# Substitutions in a minibinder directed at a JAB domain-containing protein

The target is a JAB domain-containing protein from Bacteroidota.

Target sequence: MVEVELSKKRIVLSDRLLEILERYKQIGKKDNEAGGILLGQVSEDGIFILKASAPCSADQASRTGFVRSKKKAQYIIDYEHVSSGGQTIYLGEWHTHSEPYPCPSQVDLRMITDQYDKNRLNENFVILLIKGTKGIYIGLKSNGKIKGMLINE

Starting binder sequence: MSENERKRKVELKIYNNGYLDVLVAEVTIKDLRKLEEIAARMEKAKDSDLEKYDGLAYMAETILYDAGGVVVKSEKTDEPNGVELKVL

In silico complex, binder last:
Amino acid sequence: MVEVELSKKRIVLSDRLLEILERYKQIGKKDNEAGGILLGQVSEDGIFILKASAPCSADQASRTGFVRSKKKAQYIIDYEHVSSGGQTIYLGEWHTHSEPYPCPSQVDLRMITDQYDKNRLNENFVILLIKGTKGIYIGLKSNGKIKGMLINE
Amino acid sequence: MSENERKRKVELKIYNNGYLDVLVAEVTIKDLRKLEEIAARMEKAKDSDLEKYDGLAYMAETILYDAGGVVVKSEKTDEPNGVELKVL
């Protein structure tokens, strides 16, 4: 697993999450982006990103963009809520970039701001995770601001 | 010890969105029955409700991962959506 600190919050990336990100990383610029949602648990000890949904044919994927299916995301969120007794929740969005050390585009920032505004009633934050070929960008949108960092693999 | 708590080794093959994933796990008989039900529902959805198909695939994979399962194969494929559950 990987642990980082961002905005004075401990964030843990599970081995299961890291395996999903590695499977779908965008190796070539001609490959479509992959992505999905992030699921996990929040406690006083930190934010634990435990799982990610995989891409599917209902997603809108291109070489430079990714829009995940809303209906599929809702099925997954509902399943995790029931099966975990409410402990596993939606934490944010992930997608891939073909660059080694990714940073969010303006489109990415607008998307995560949208998700933040829609999800304020749950945890008052949303995570943006971008998997590059050699590193991971992780951003935490909270209090109207996004703070991010790069994790080298 | 109830029969539902006994374990069987299973292989789950999922064709989805141009990928084949093969997972192997030892699951309880109770979970095997859930996987059989999920696989049947996947077959019904595979051509008509792709979002439901994907959600069901996520559920099946989660049961296997929670049982300590592993992906033994993952590759791109031209095969259409489909699922196969096999008791090893």

All structures and binding outcomes described here are computational predictions, and none has been measured.

(1) The first mutant, G55A, adds a methyl group to the binder's second helix, where glycine makes no consistent contact with the target. The modelled interaction gets stronger. A55 rests against target Y75, probably filling a small gap, and alanine also favors a helix more than glycine does. This mutant becomes the parent sequence, on which further substitutions are made and against which they are judged.

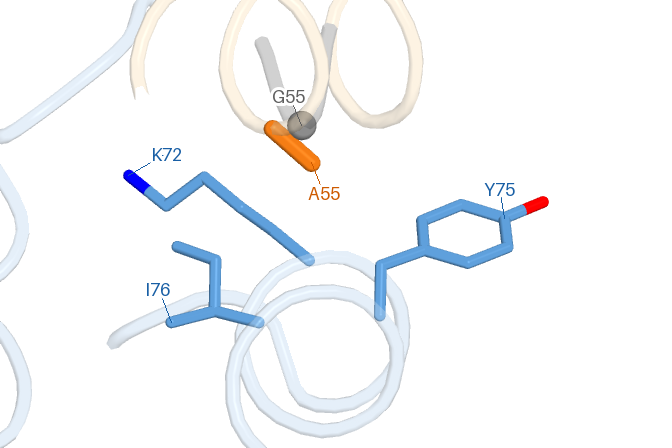
G55A beside target K72, Y75 and I76, with the old residue in gray, the new one in orange and the target's residues in blue. Each close-up shows one of several predicted models, with close polar atoms joined by dashes; the text follows the consensus of the predictions, so the two can differ.

(2) K52L replaces a lysine on the same helix that lies against target Y75. The substitution strengthens the modelled interaction and is carried forward. L52 keeps the Y75 contact, while binder N17 loses its contact with target C56. A branched, nonpolar side chain plausibly suits the aromatic ring better than a flexible, charged one.

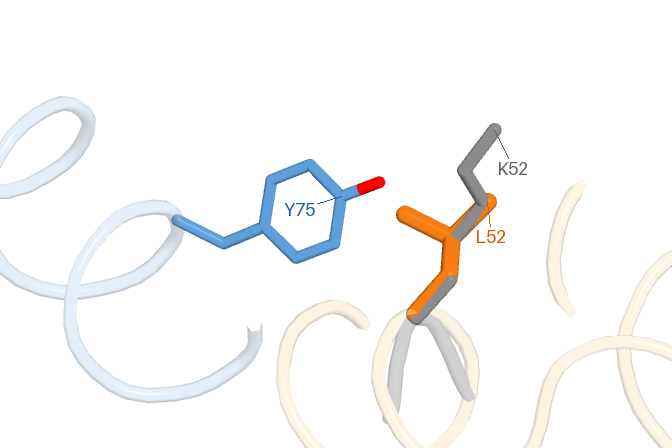
The K52L substitution with target Y75.

(3) In the binder's second strand, Y19P exchanges a tyrosine that touches target R23 and Y24 for proline. The modelled interaction is essentially unchanged, and the parent sequence stands. P19 has no stable partner, and several contacts elsewhere disappear, but binder D66 gains a salt bridge to target R16 and binder N17 meets target S57. Either these changes offset one another or the tyrosine contributes little.

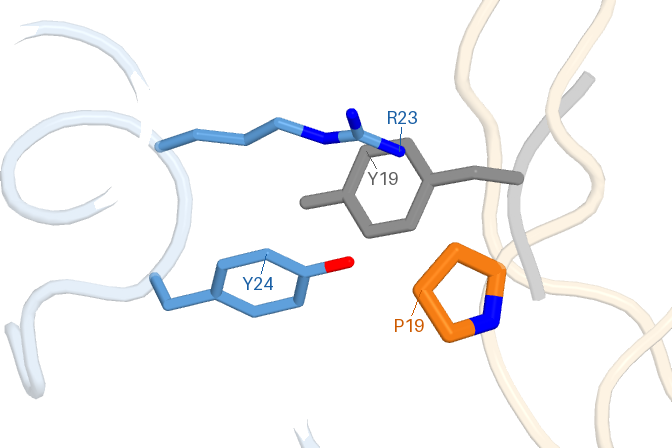
Y19P shown with target R23 and Y24.

(4) Y58R alters a tyrosine in the second helix that sits among target L39, S53 and I76 and hydrogen bonds to target E80. The modelled interaction becomes much weaker, so Y58 is retained. The mutant cannot be placed reliably on the target, which leaves the arginine's contacts unknown. This partly hydrophobic site probably needs the ring and its hydroxyl, and a positive charge appears to be no replacement despite the nearby glutamate.

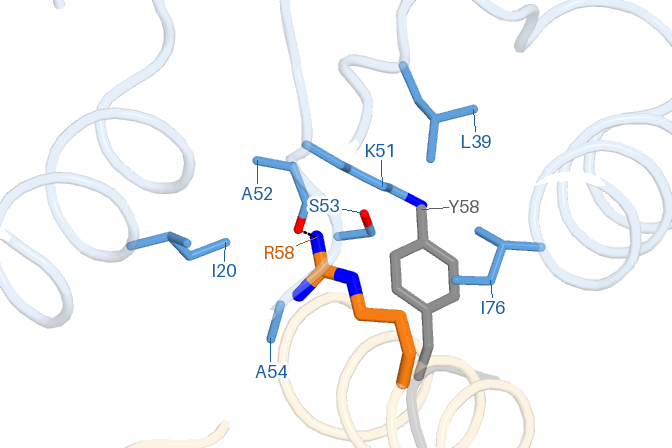
Y58R with surrounding target residues, including I20, L39, S53 and I76.

(5) A55T puts threonine in place of the binder alanine that touches target Y75. This weakens the modelled interaction, and alanine stays. T55 still reaches Y75, and binder Y58 gains a contact with target Y79, so lost contacts do not explain the result. Threonine may be too bulky or polar for the space, and its β-branched side chain is less suited to a helix.

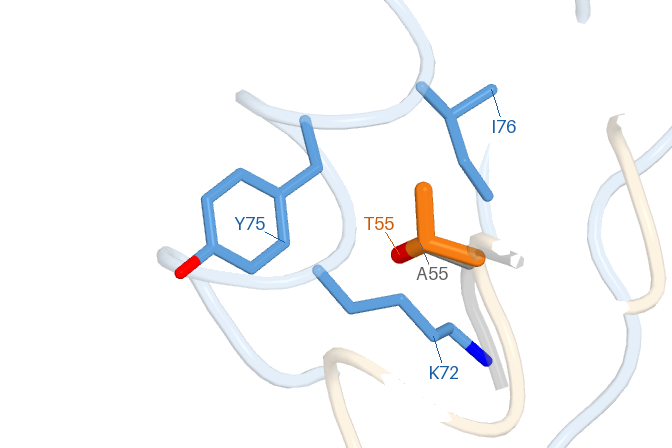
A55T alongside target K72, Y75 and I76.

(6) K86R swaps one basic residue for another in the binder's fourth strand, where lysine has no regular contact with the target. The modelled interaction holds steady, and the substitution is not adopted. R86 likewise stays clear of the target, as expected of a position outside the interface, although binder N17 regains its contact with target C56.

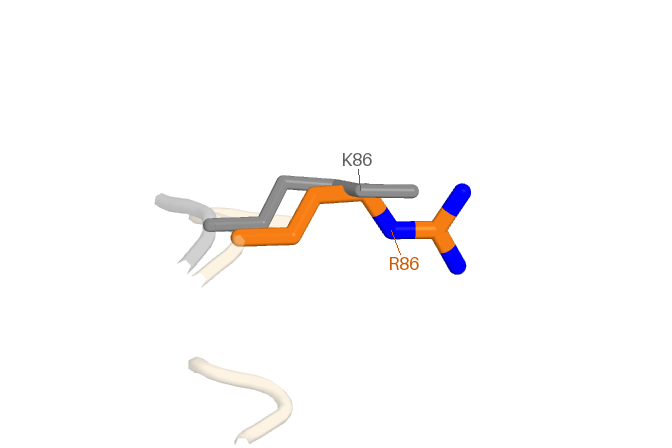
K86R, with no target residue near enough to be drawn.

(7) E51L changes a glutamate early in the second helix that touches target A58, S69, K71 and K72 and hydrogen bonds to S69. The result is a weaker modelled interaction, and the parent sequence is kept. L51 still meets A58, S69 and K72 but loses K71 and the hydrogen bond. A carboxylate probably suits this site because it accepts that bond and complements the two target lysines.

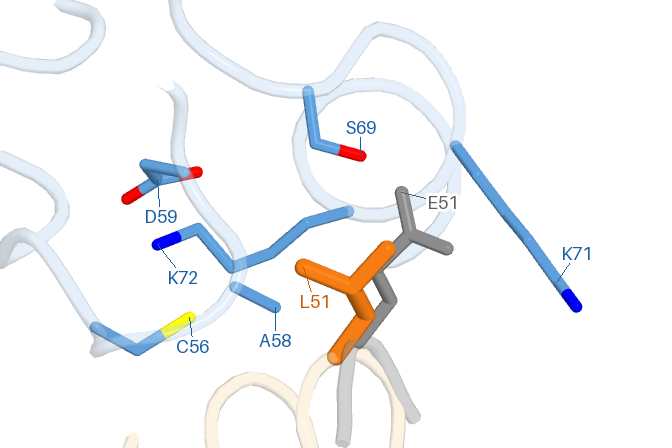
E51L among target residues including A58, S69, K71 and K72.

(8) E51K reverses the charge of the same binder glutamate, the hydrogen-bond partner of target S69. Again the modelled interaction gets weaker, and E51 remains. The new lysine touches target A58, S69 and K71, without the hydrogen bond or the K72 contact. Loss of that bond is a likely cause shared with leucine, and a positive charge beside target K71 and K72 may also be unfavorable.

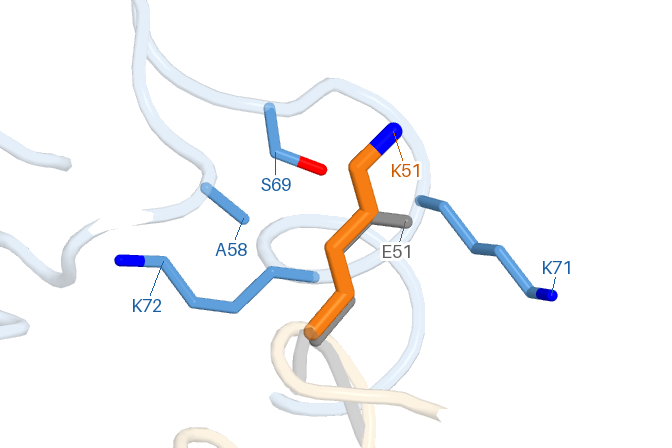
E51K with target A58, S69, K71 and K72.

(9) E61Q neutralizes a glutamate in the second helix that only grazes target R16. No appreciable change in the modelled interaction follows, and the parent sequence stays as it is. Q61 makes no lasting contact with the target, which suggests that the charge matters little in this arrangement of the complex.

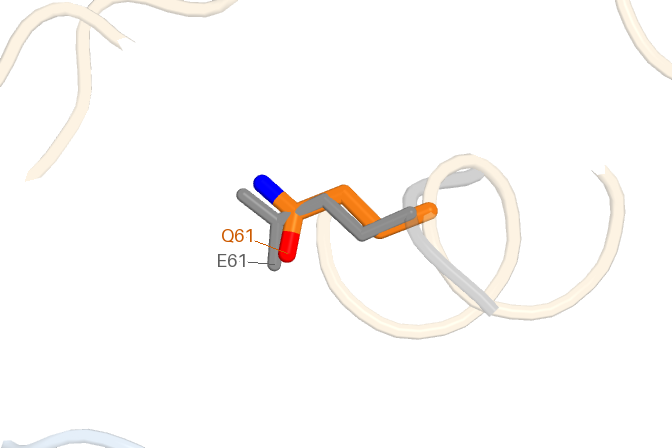
E61Q, with no target residue within drawing range.

(10) L52Q introduces an amide where the binder's leucine lies against target Y75. The modelled interaction weakens, so leucine is retained. Q52 still touches Y75, and binder N17 picks up target C56. Since lysine, glutamine and leucine all reach the ring, the advantage of leucine probably lies in the nonpolar surface it presents.

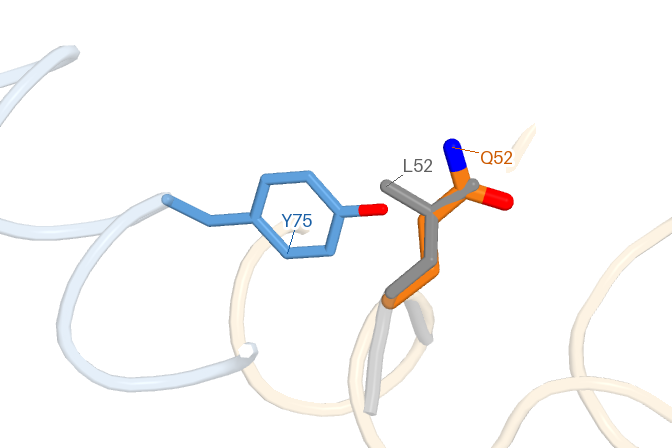
L52Q next to target Y75.

(11) Y65F removes the hydroxyl from a tyrosine late in the second helix that rests on target R16. The modelled interaction stays about level, and the substitution is not carried forward. F65 keeps the same contact, so the aromatic ring appears sufficient in this parent sequence.

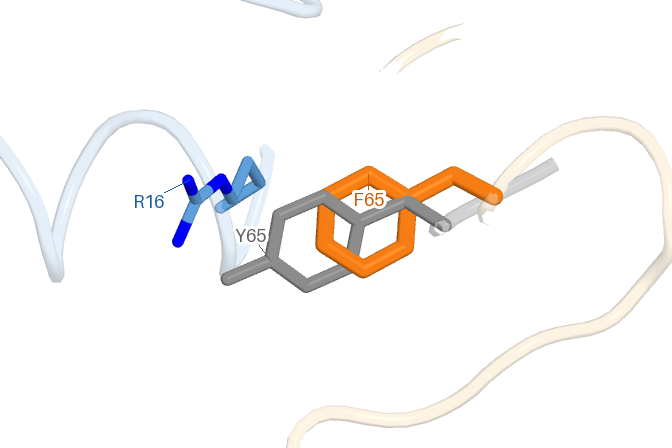
Y65F shown with target R16.

(12) L50F enlarges a leucine in the second helix that makes only marginal contact with target S57. This leaves the modelled interaction much as it is, and L50 stays. F50 also just brushes S57, suggesting that the ring finds little additional surface at this edge of the interface.

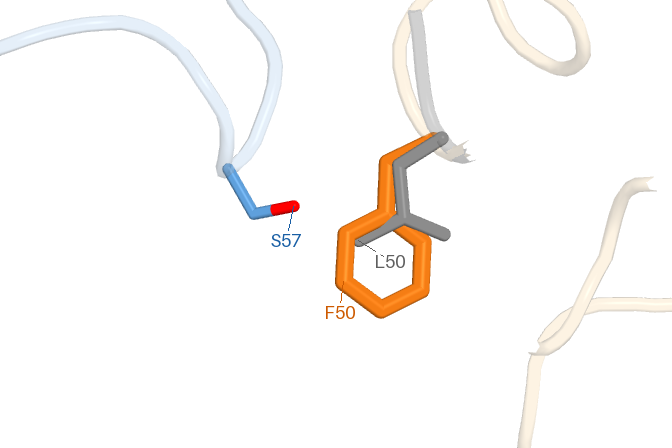
The L50F substitution with target S57.

(13) D54G removes the side chain of an aspartate in the second helix that touches target C56 and forms a salt bridge with target K72. The modelled interaction gets much stronger, and G55A/K52L/D54G becomes the parent sequence. G54 only skims C56 and K72, but contacts shift elsewhere. Binder I14 and D21 now lie against target R23, and binder N16 against target Y24, while binder Y19 loses both of those partners and binder N17 loses its hydrogen bond to the backbone of target P55. One interpretation is that the aspartate crowds the target loop around C56, and that its removal lets the binder settle into a position worth more than the salt bridge.

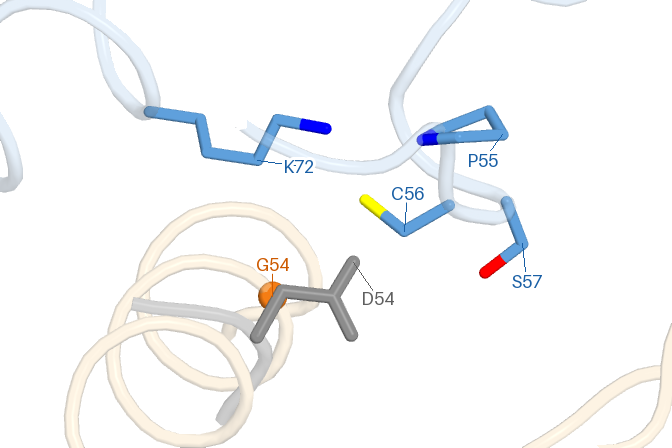
D54G with target P55, C56, S57 and K72.

(14) E51Y places an aromatic ring where the binder's glutamate still hydrogen bonds to target S69 and touches target A58, K71 and K72. The modelled interaction is far weaker, and the mutant is set aside. Y51 keeps all those neighbors, adds target C56 and hydrogen bonds to the backbone of A58 instead of to S69. Elsewhere, binder I14 and N16 lose their contacts with target R23 and Y24, and the backbone of binder Y65 loses a hydrogen bond to target R16. As with leucine and lysine, the missing carboxylate is a likely cause, and the bulky ring may also displace the binder.

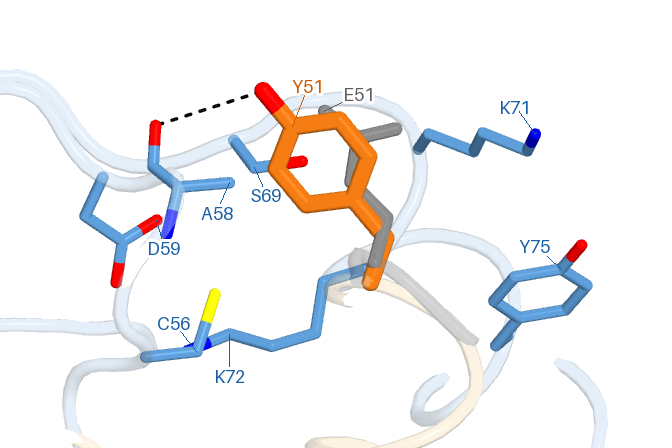
E51Y among target residues including C56, A58, S69, K71 and K72.

(15) L50G strips the side chain from the binder leucine that now lightly touches target C56, S57 and A58. A weaker modelled interaction results, so L50 is kept. G50 grazes only C56 and S57. Binder N16 and N17 engage the target loop at P55 and C56, and the same distant contacts with target R23, Y24 and R16 are lost as with E51Y. Because leucine makes so little direct contact, the cost may come from a more flexible helix or from the shift in the binder's position.

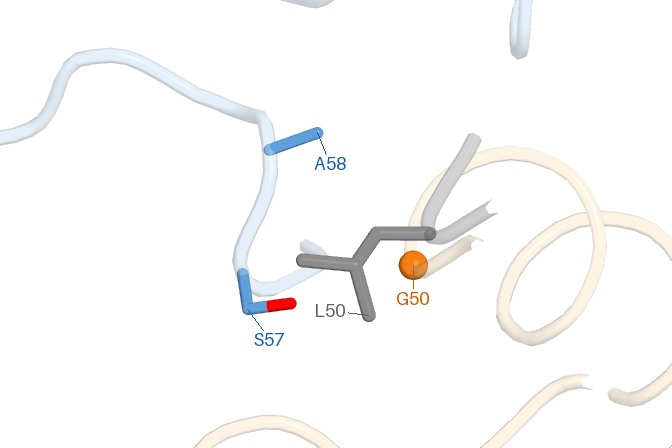
L50G beside target S57 and A58.

(16) E61V replaces a binder glutamate that, in the present parent sequence, forms a salt bridge with target R23. The modelled interaction gets weaker, and glutamate remains. V61 has no consistent partner, binder N16 moves from target Y24 to P55 and C56, and binder I14 leaves R23. The lost salt bridge would explain the contrast with E61Q, which is tested in a parent sequence lacking that bridge, although valine's poor fit to a helix may contribute too.

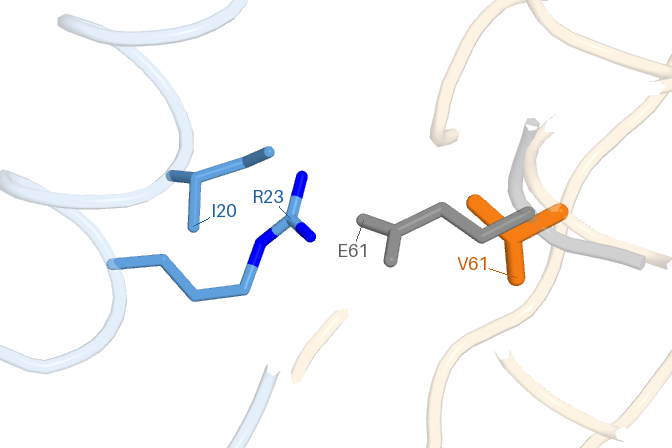
E61V with target I20 and R23.

(17) In the binder's first strand, N16R changes an asparagine that touches target Y24 and hydrogen bonds to the backbone of target R23. The substitution weakens the modelled interaction and is not kept. The new arginine hydrogen bonds to Y24 but brings its charge close to R23, which loses both the backbone bond and its contact with binder I14. Repulsion between the two arginines is a plausible cause.

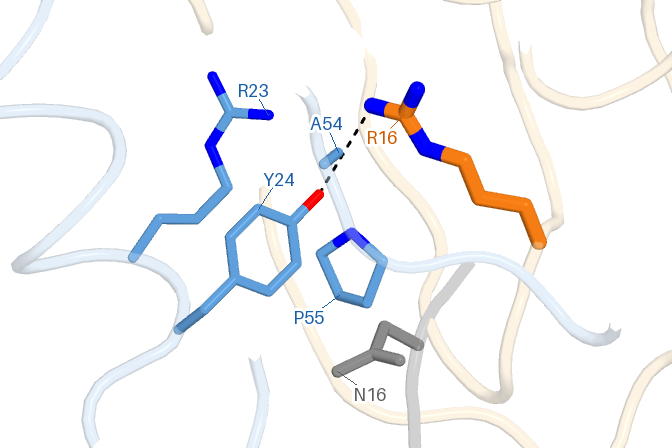
N16R with target R23, Y24, A54 and P55, the old binder overlaid on the new pose.

(18) L50Y substitutes tyrosine for the binder leucine that skirts target C56, S57 and A58. The modelled interaction becomes weaker, and the parent sequence stands. Y50 sits more firmly on S57 and A58, but binder N16 and N17 again shift toward this loop, at the expense of contacts with target R23, Y24 and R16. Glycine produces a similar shift, so leucine may best preserve the arrangement reached with D54G. The neutral L50F mutant still carries D54 and is therefore not directly comparable.

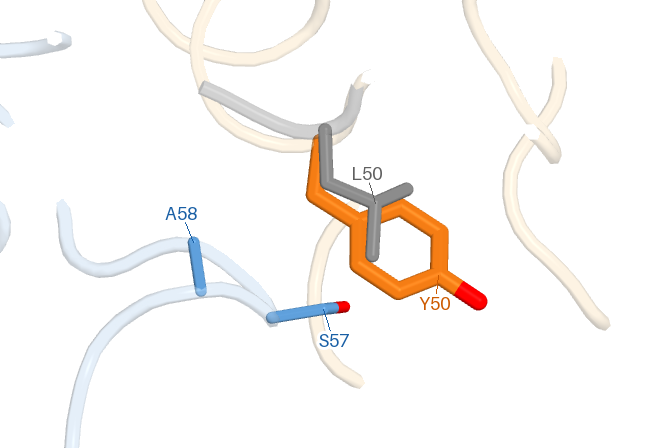
L50Y beside target S57 and A58.

The best design in the series is K52L/D54G/G55A, whose modelled interaction is much stronger than that of the starting binder and whose interface is predicted with confidence.

Final binder sequence: MSENERKRKVELKIYNNGYLDVLVAEVTIKDLRKLEEIAARMEKAKDSDLELYGALAYMAETILYDAGGVVVKSEKTDEPNGVELKVL

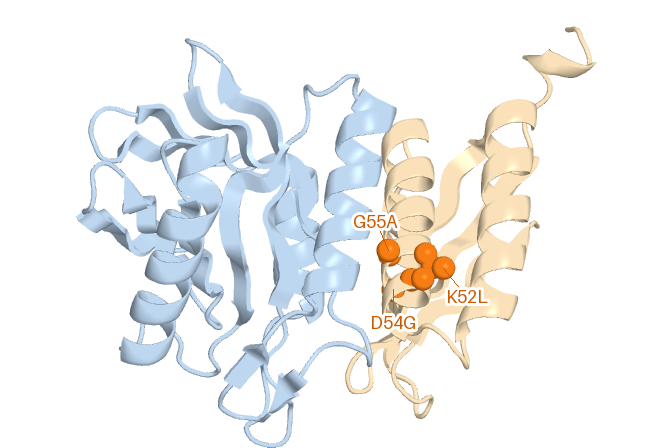
The final complex, with the target in pale blue, the binder in pale orange and the side chains that differ from the start as orange spheres.

The predictions favor an interface carried mainly by the binder's second helix. Binder Y58 supplies an aromatic ring to target L39, S53 and I76 and a hydrogen bond to target E80, while binder E51 offers a carboxylate to target S69, beside K71 and K72. Target Y75 is best matched by nonpolar side chains, with leucine at binder position 52 and the small alanine at 55. At binder position 54, glycine is strongly favored over aspartate, even at the cost of a salt bridge.

A second patch centers on target R23, which is met by binder I14, N16 and the acidic D21 and E61, while binder Y65 and D66 engage target R16. Here the predictions favor keeping the neutral amide at binder position 16 and the acid at 61. Binder positions 19 and 86 tolerate the substitutions tried, and 65 accepts either aromatic ring, though these are tested only before D54G. On the binder, the predictions argue against arginine at 58 or 16, loss of the carboxylate at 51, polar side chains at 52, threonine at 55, valine at 61, and glycine or tyrosine in place of L50.